# Mutations in a nanobody designed against a GNAT family acetyltransferase

The target was a GNAT family acetyltransferase from the Terrabacteria group.

Target sequence, possibly a single domain: MKLEMREDRAVLIDDEKVVAYCSFVEEKDVWMIEHTVVDEAYQGQGLAKKVFLKVVQEARKQGKKIVPICSYAIHQFEKDESLKDVLKG

Starting nanobody (VHH), numbered sequentially: QVQLVETGGGLVQAGGSLRLSCAASGNISSIDLMGWFRQAPGKQRELVAAISSGGLIVYADSVKGRFTISRDNTKGSVYLQMNSLKPEDTAVYYCAASVPVGGYYSKFYWGRGTQVTVSS

Predicted complex (target, then binder):
């Protein structure tokens, strides 16, 4: 599988098919993570975390802050103290 | 399914206060995020404040220190206390709620909105 950053999302690609993604909308200096999606056939393999963390990594690199909107992102920010540096304060 | 009804909007003078309430009905035990968005004429809808069932809170920079979000998970209600209101806070305020669905999908539900008008 290929992990790839696009303009508004991180994607995981298996055999030319996007099987997971984490998408955001940029407003001013923040990334609002609106969707974290895993293809039903690929669930249970940790793919949501891979695409989510790719977005976090890119936000850190670009000096952006994150507002978690989707339930997956919210729960990650609730349970993982190491993400506090990118949480919009 | 979830339905959201906002109350508490109105006309207020600059420097004044308003309290918005949003009541959820339907499958409220599955709601994760509740929050408030607003849209002024000619502008994009923007996040104002949101609160998760686990207590994570976020605010837009423009409202920090003036607005306070709170939530009653048992009633499925979210509240927005708006103090020190400014004319630029004038907008339609929408309640929103997210519900996790199969996999890692979330579905958003939106209220019909309540008008807040702040006169100078």

All structures were predicted, and every binding outcome was computed from them rather than measured.

## Round 1: Ser52Thr

Ser52Thr, in the binder's CDR2, left predicted affinity about where it started. Threonine kept serine's hydrogen bond to target Glu78 and added packing against target Ile74, but the extra contact brought no evident benefit. The starting design remained the current lead.

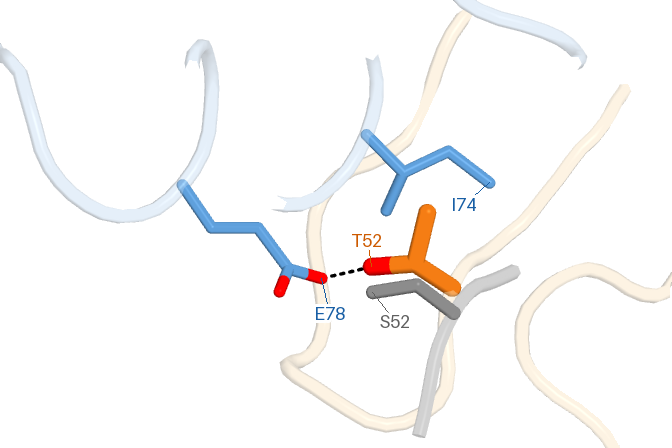
Ser52Thr beside target Ile74 and Glu78, with the old side chain in gray, the new one in orange and target residues in blue. Only one of the repeated predictions is pictured each time, with dashes for its possible hydrogen bonds; the text goes by what most predictions agree on, which may be fewer bonds.

## Round 2: Val58Met

Val58Met, in CDR2, came out ahead in the prediction and became the current lead. Valine had only grazed target Val67, Leu87 and Lys88, whereas methionine packed against these residues and Pro68. The longer, flexible side chain probably filled a largely hydrophobic patch that valine could scarcely reach. Elsewhere, binder Leu56 gained contact with target Phe77, and binder Asp32 lost its hydrogen bond to target Ser71.

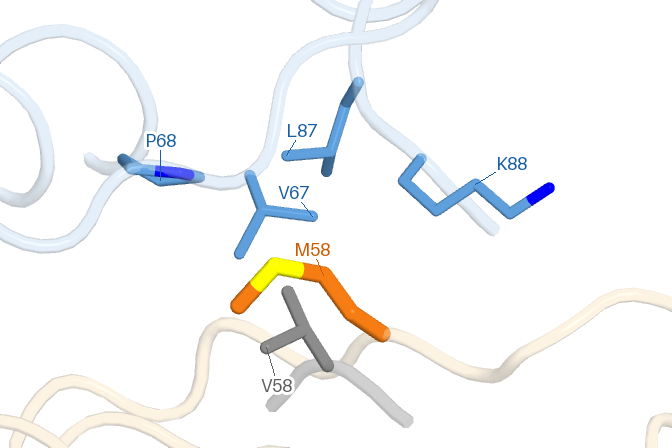
Val58Met with target Val67, Pro68, Leu87 and Lys88.

## Round 3: Tyr105Arg

The CDR3 mutation Tyr105Arg gave a predicted gain and was kept. Tyrosine had rested against target His35 and Val37, and arginine retained only the Val37 contact. Next door, binder Tyr104 gave up its own contact with Val37 and formed a backbone-to-backbone hydrogen bond with target Thr36. The benefit may therefore have come from better seating of the loop.

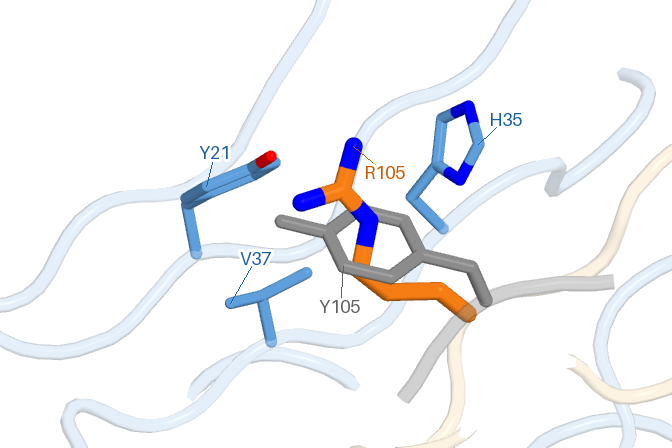
Tyr105Arg with target Tyr21, His35 and Val37.

## Round 4: Tyr104Trp + Ser106Ala

With Tyr104Trp + Ser106Ala in CDR3, predicted affinity was higher, and both mutations were carried forward. Tryptophan preserved tyrosine's backbone bond to target Thr36 and its packing against Thr36, Ala48 and Tyr72.

At binder position 106, serine had touched target Cys70 and hydrogen-bonded to the Ser71 backbone. Alanine lay against target Ile69 and Cys70, while its backbone bonded to target His35 and the Glu34 backbone. A small nonpolar side chain may have let the main chains pair more closely, although this round could not separate the two mutations.

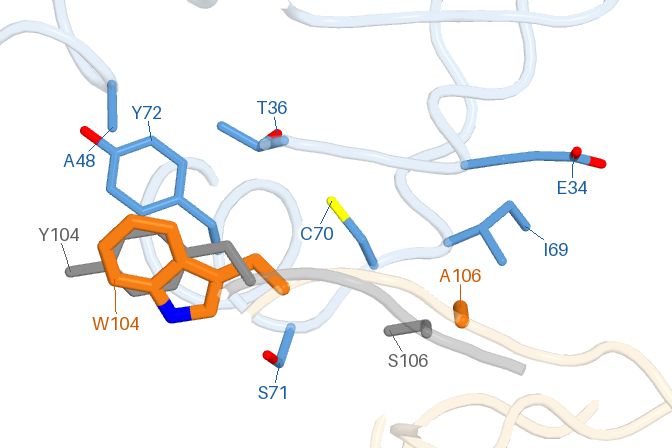
Tyr104Trp + Ser106Ala with target Glu34, Thr36, Ala48, Ile69, Cys70, Ser71 and Tyr72.

## Round 5: Asp32Arg + Arg105Lys

Asp32Arg + Arg105Lys finished about level with the current lead in the prediction, and neither was kept. In CDR1, Arg32 maintained packing against target Ile74 and replaced a like-charge approach to target Glu78 with a salt bridge. In CDR3, Lys105 touched target His35 and Val37, as arginine did in the current lead. The salt bridge may have been worth little, as is common near solvent, or the mutations may have offset each other.

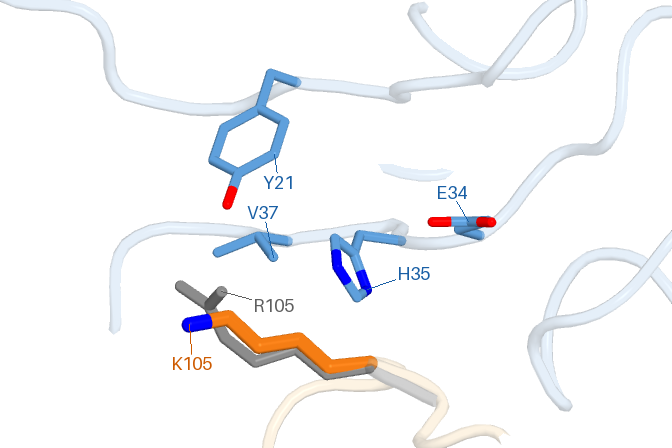
Arg105Lys with target Tyr21, Glu34, His35 and Val37.

## Round 6: Asp32Leu

Asp32Leu raised predicted affinity and entered the current lead. Aspartate had touched target Ile74 while holding its negative charge near target Glu78. Leucine removed that charge and spread across target Cys70, Ser71 and Ile74. Since arginine had also relieved the repulsion without a net predicted gain, the broader nonpolar packing seemed the likelier explanation, though arginine was never tested alone.

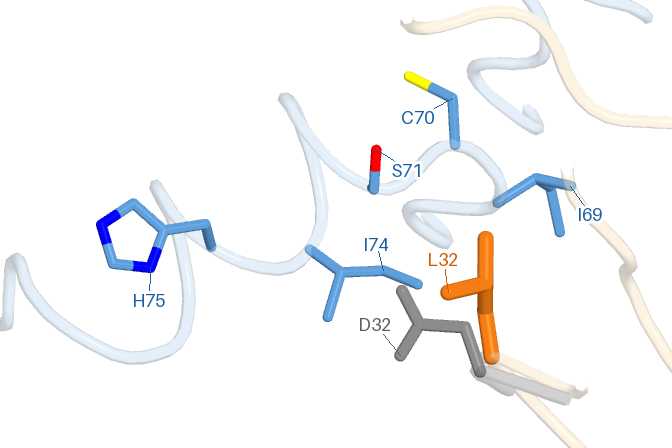
Asp32Leu with target Ile69, Cys70, Ser71, Ile74 and His75.

## Round 7: Ser52Glu + Leu56Phe

The CDR2 pair Ser52Glu + Leu56Phe produced a large predicted loss and was discarded. In the current lead, binder Ser52 hydrogen-bonded to target Glu78, and binder Leu56 sat against target Phe77, Glu78 and Leu87. The variant could not be placed reliably on the target, so its contacts were unknown. Glutamate may have repelled Glu78, or the rigid phenyl ring may have overfilled leucine's space.

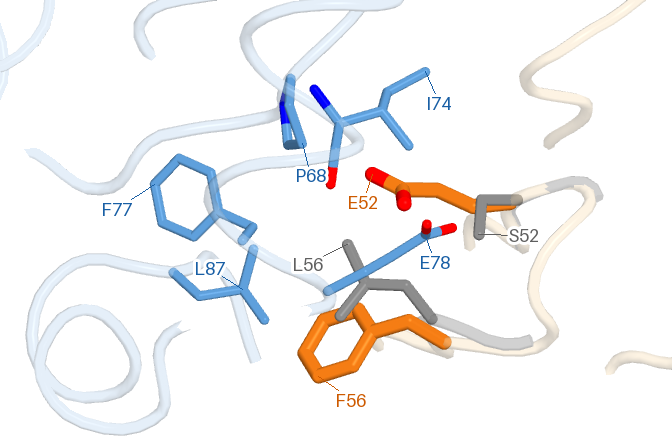
Ser52Glu + Leu56Phe, laid onto the earlier design's pose, with target Pro68, Ile74, Phe77, Glu78 and Leu87.

## Round 8: Tyr59His

Tyr59His, in CDR2, made no appreciable difference to the prediction and was not adopted. Both rings merely brushed target Lys88 and Gly89, suggesting that this side chain had little part in the interface.

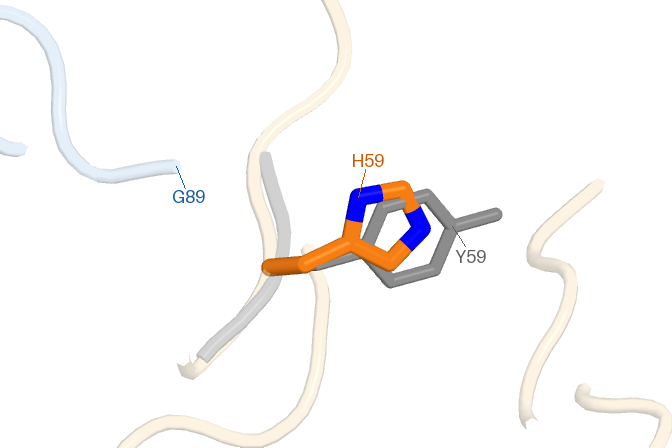
Tyr59His with target Gly89.

## Round 9: Arg105Phe

Arg105Phe came out far behind in the prediction, so arginine stayed. Phenylalanine touched the same target residues, His35 and Val37. Elsewhere, binder Leu32, Leu47 and Leu56 lost packing against target Cys70, Lys88 and Glu78, respectively, while binder Asp61 regained a salt bridge to target Lys88. The local contacts did not explain so large a loss. Together with the earlier tyrosine, the result suggested that a flexible, positive side chain suited this position better than an aromatic ring.

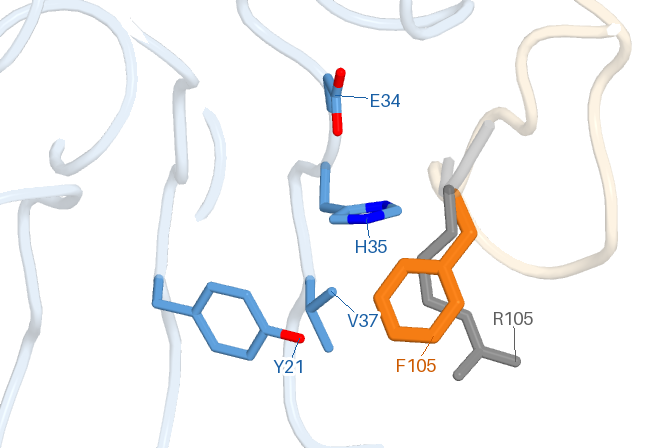
Arg105Phe with target Tyr21, Glu34, His35 and Val37.

## Round 10: Phe108Val

Phe108Val, in CDR3, yielded a predicted gain and became part of the current lead. Phenylalanine had contacted target Met32 and Ile69, whereas valine touched only Ile69. No new contact accounted for the improvement, although a compact side chain may have been easier to accommodate.

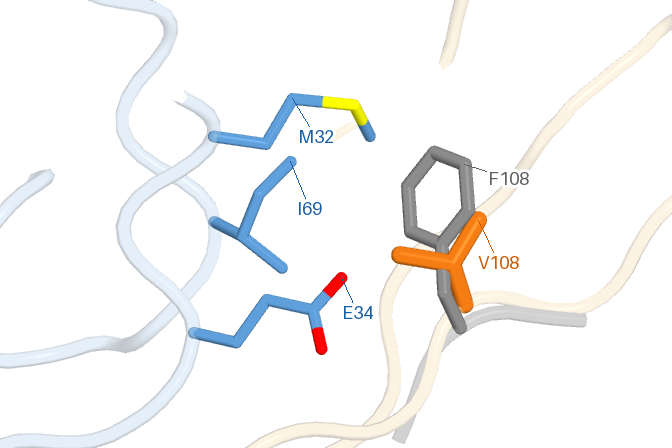
Phe108Val with target Met32, Glu34 and Ile69.

## Round 11: Gly54Leu

After Gly54Leu in CDR2, predicted affinity was essentially unchanged, and glycine was retained. The glycine backbone had hydrogen-bonded to target Glu78, and leucine packed against that residue instead. The exchange appeared to be roughly even.

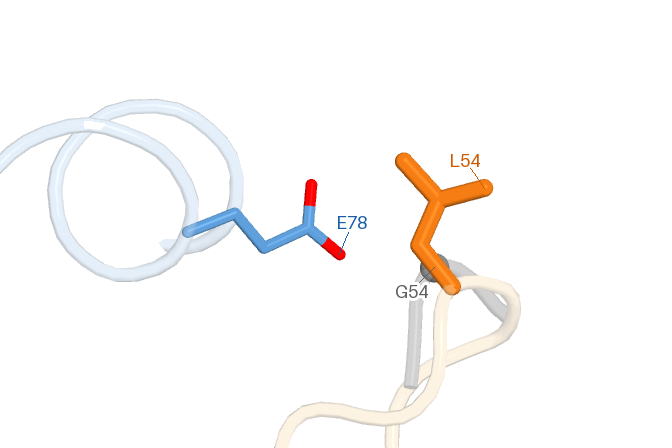
Gly54Leu with target Glu78.

## Round 12: Ala106Ser

The reversion Ala106Ser lowered predicted affinity and was rejected. Serine kept alanine's backbone pairing with target Glu34 and its packing against Ile69 and Cys70, and added hydrogen bonds to target His35 and the Glu34 backbone. However, binder Leu32, Lys64 and Val108 lost packing against target Cys70, Gly89 and Ile69, respectively. The added bonds perhaps failed to repay the lost packing and the cost of removing a hydroxyl from water. This single mutation supported a contribution from alanine in round 4.

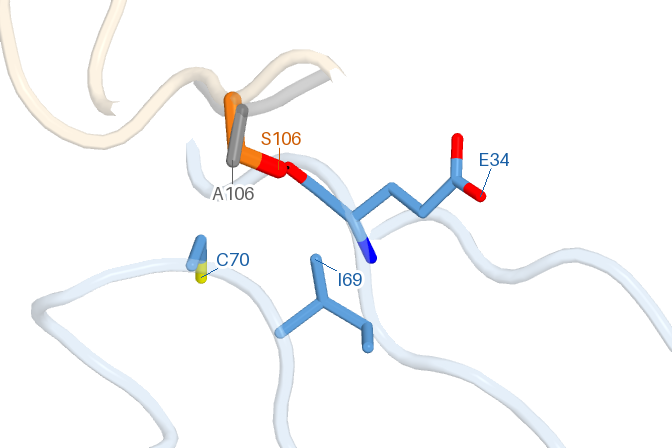
Ala106Ser with target Glu34, Ile69 and Cys70.

## Round 13: Ala106Leu

Ala106Leu caused a large predicted loss, and the current lead stood. Alanine's backbone bond to target Glu34 and its close packing disappeared, leaving leucine in only glancing contact with target Ile69, Ser71 and Ile74. The binder shifted: its Trp104 formed a backbone bond with target Ser71, its Phe37 left target Met32, and its Arg45 lost a salt bridge to target Glu27. Leucine was probably too large for the space that had held a methyl group.

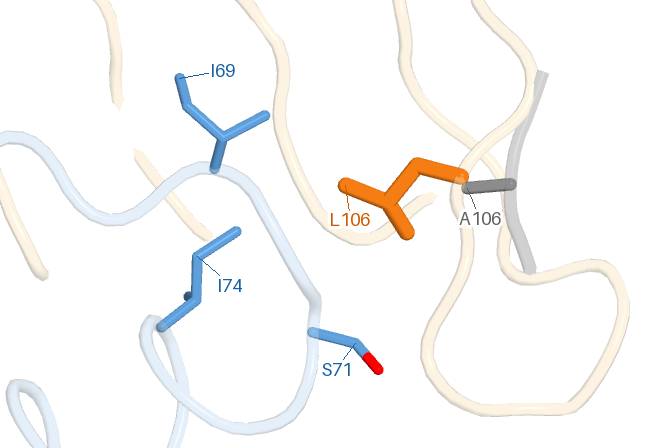
Ala106Leu, with the old binder laid onto the new pose, beside target Ile69, Ser71 and Ile74.

## Round 14: Gly54His

Gly54His roughly matched the current lead in the prediction and was set aside. Like leucine, histidine replaced glycine's backbone hydrogen bond to target Glu78 with packing against it. The position seemed to have room for larger side chains without rewarding them.

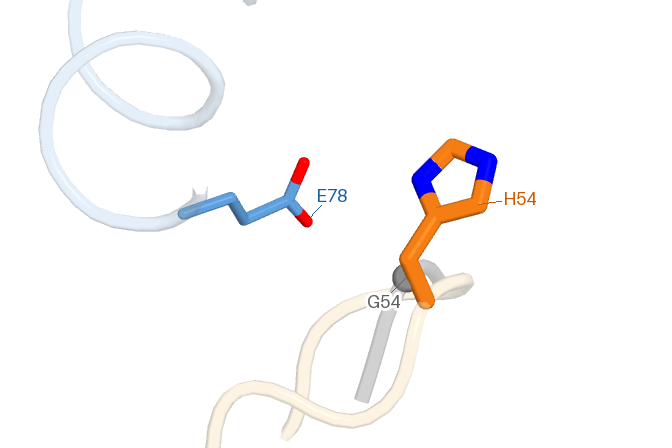
Gly54His with target Glu78.

## Round 15: Tyr59Leu

Tyr59Leu brought neither a predicted gain nor a loss, so tyrosine remained. Leucine skimmed target Lys88 and Gly89 just as tyrosine had, consistent with a peripheral position that needed no aromatic ring.

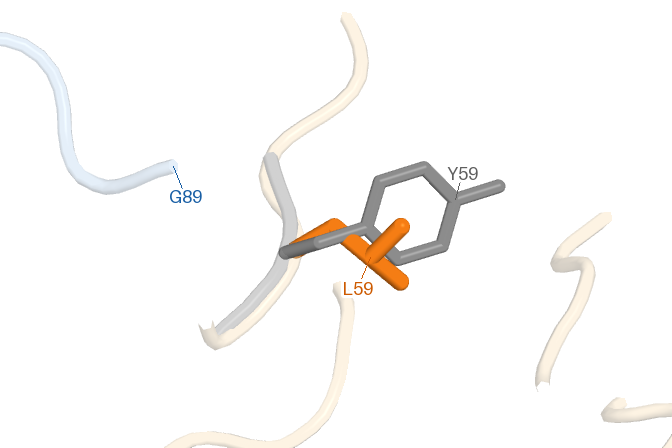
Tyr59Leu with target Gly89.

## Round 16: Trp104Asp

Trp104Asp fell behind the current lead in the prediction and was dropped. Aspartate preserved the backbone bond to target Thr36 and the contact with Tyr72, and added a hydrogen bond to target Ser71. It lost tryptophan's packing against target Thr36 and Ala48. A short, charged side chain was probably a poor substitute for the broad surface of a ring.

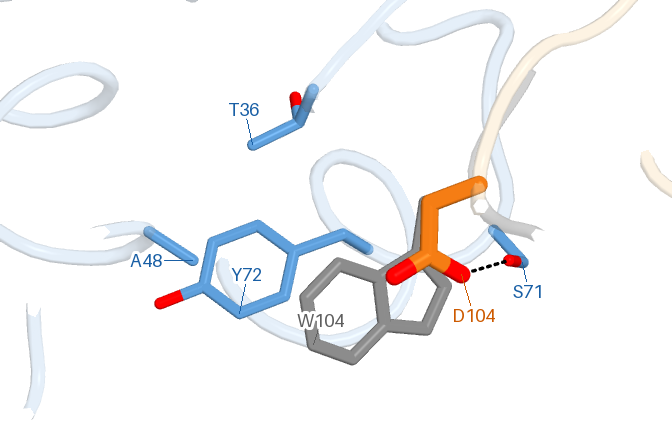
Trp104Asp with target Thr36, Ala48, Ser71 and Tyr72.

## Round 17: Gly54Lys + Ala106Arg

For Gly54Lys + Ala106Arg, predicted affinity was far lower, and neither mutation was retained. Binder Gly54 had bonded to target Glu78, and binder Ala106 had paired with target Glu34 while touching Ile69 and Cys70. No dependable arrangement emerged for the variant complex. Arginine was the likelier cause, since position 54 had accepted larger residues and position 106 had not, but a contribution from lysine could not be excluded.

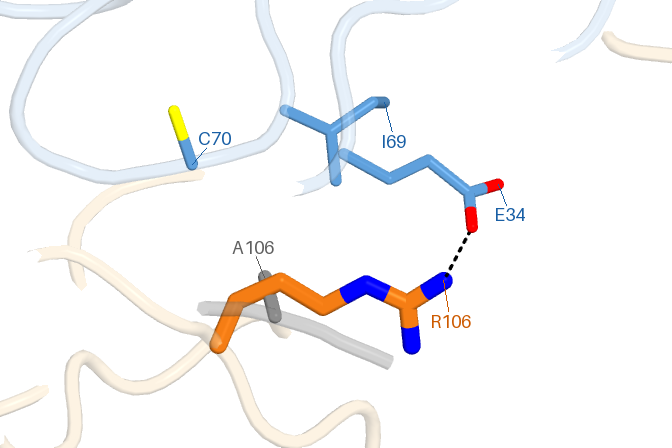
Ala106Arg with target Glu34, Ile69 and Cys70.

## Asp32Leu + Val58Met + Tyr104Trp + Tyr105Arg + Ser106Ala + Phe108Val

The best design overall, reached in round 10, carried these six mutations. It came out far ahead of the starting nanobody in the prediction, and its interface was modelled with confidence.

Final sequence: QVQLVETGGGLVQAGGSLRLSCAASGNISSILLMGWFRQAPGKQRELVAAISSGGLIMYADSVKGRFTISRDNTKGSVYLQMNSLKPEDTAVYYCAASVPVGGWRAKVYWGRGTQVTVSS

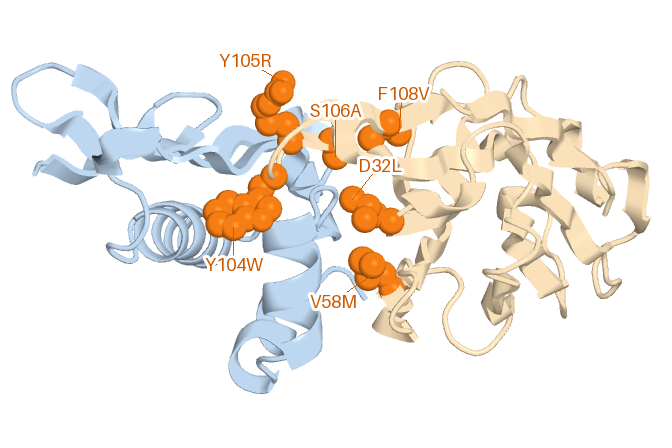
The whole final complex, with the target in pale blue, the binder in pale orange and side chains that differ from the start as orange spheres.

The predictions favored a binder whose CDR3 paired its backbone with target Glu34 and Thr36. Binder position 106, against target Ile69 and Cys70, did best with small, nonpolar alanine. Position 104 suited an aromatic ring spanning target Thr36, Ala48 and Tyr72, although tryptophan was never compared with tyrosine in isolation. Position 105 favored arginine, with lysine a possible substitute, and position 108 preferred valine to phenylalanine.

Outside CDR3, the predictions favored nonpolar side chains with enough reach: leucine at binder position 32, against target Cys70, Ser71 and Ile74, and methionine at 58, against target Val67, Pro68, Leu87 and Lys88. Serine or threonine at binder position 52 supplied a hydrogen bond to target Glu78, which binder Leu56 also touched. Binder positions 54 and 59 tolerated the single mutations tried but offered no predicted gain.

The binder changes to avoid were bulk or a hydroxyl at 106, an aromatic ring at 105, aspartate at 32 or 104, and glutamate at 52 combined with phenylalanine at 56. On this surface, the predictions rewarded side chains of suitable size and shape more reliably than added side-chain hydrogen bonds or salt bridges.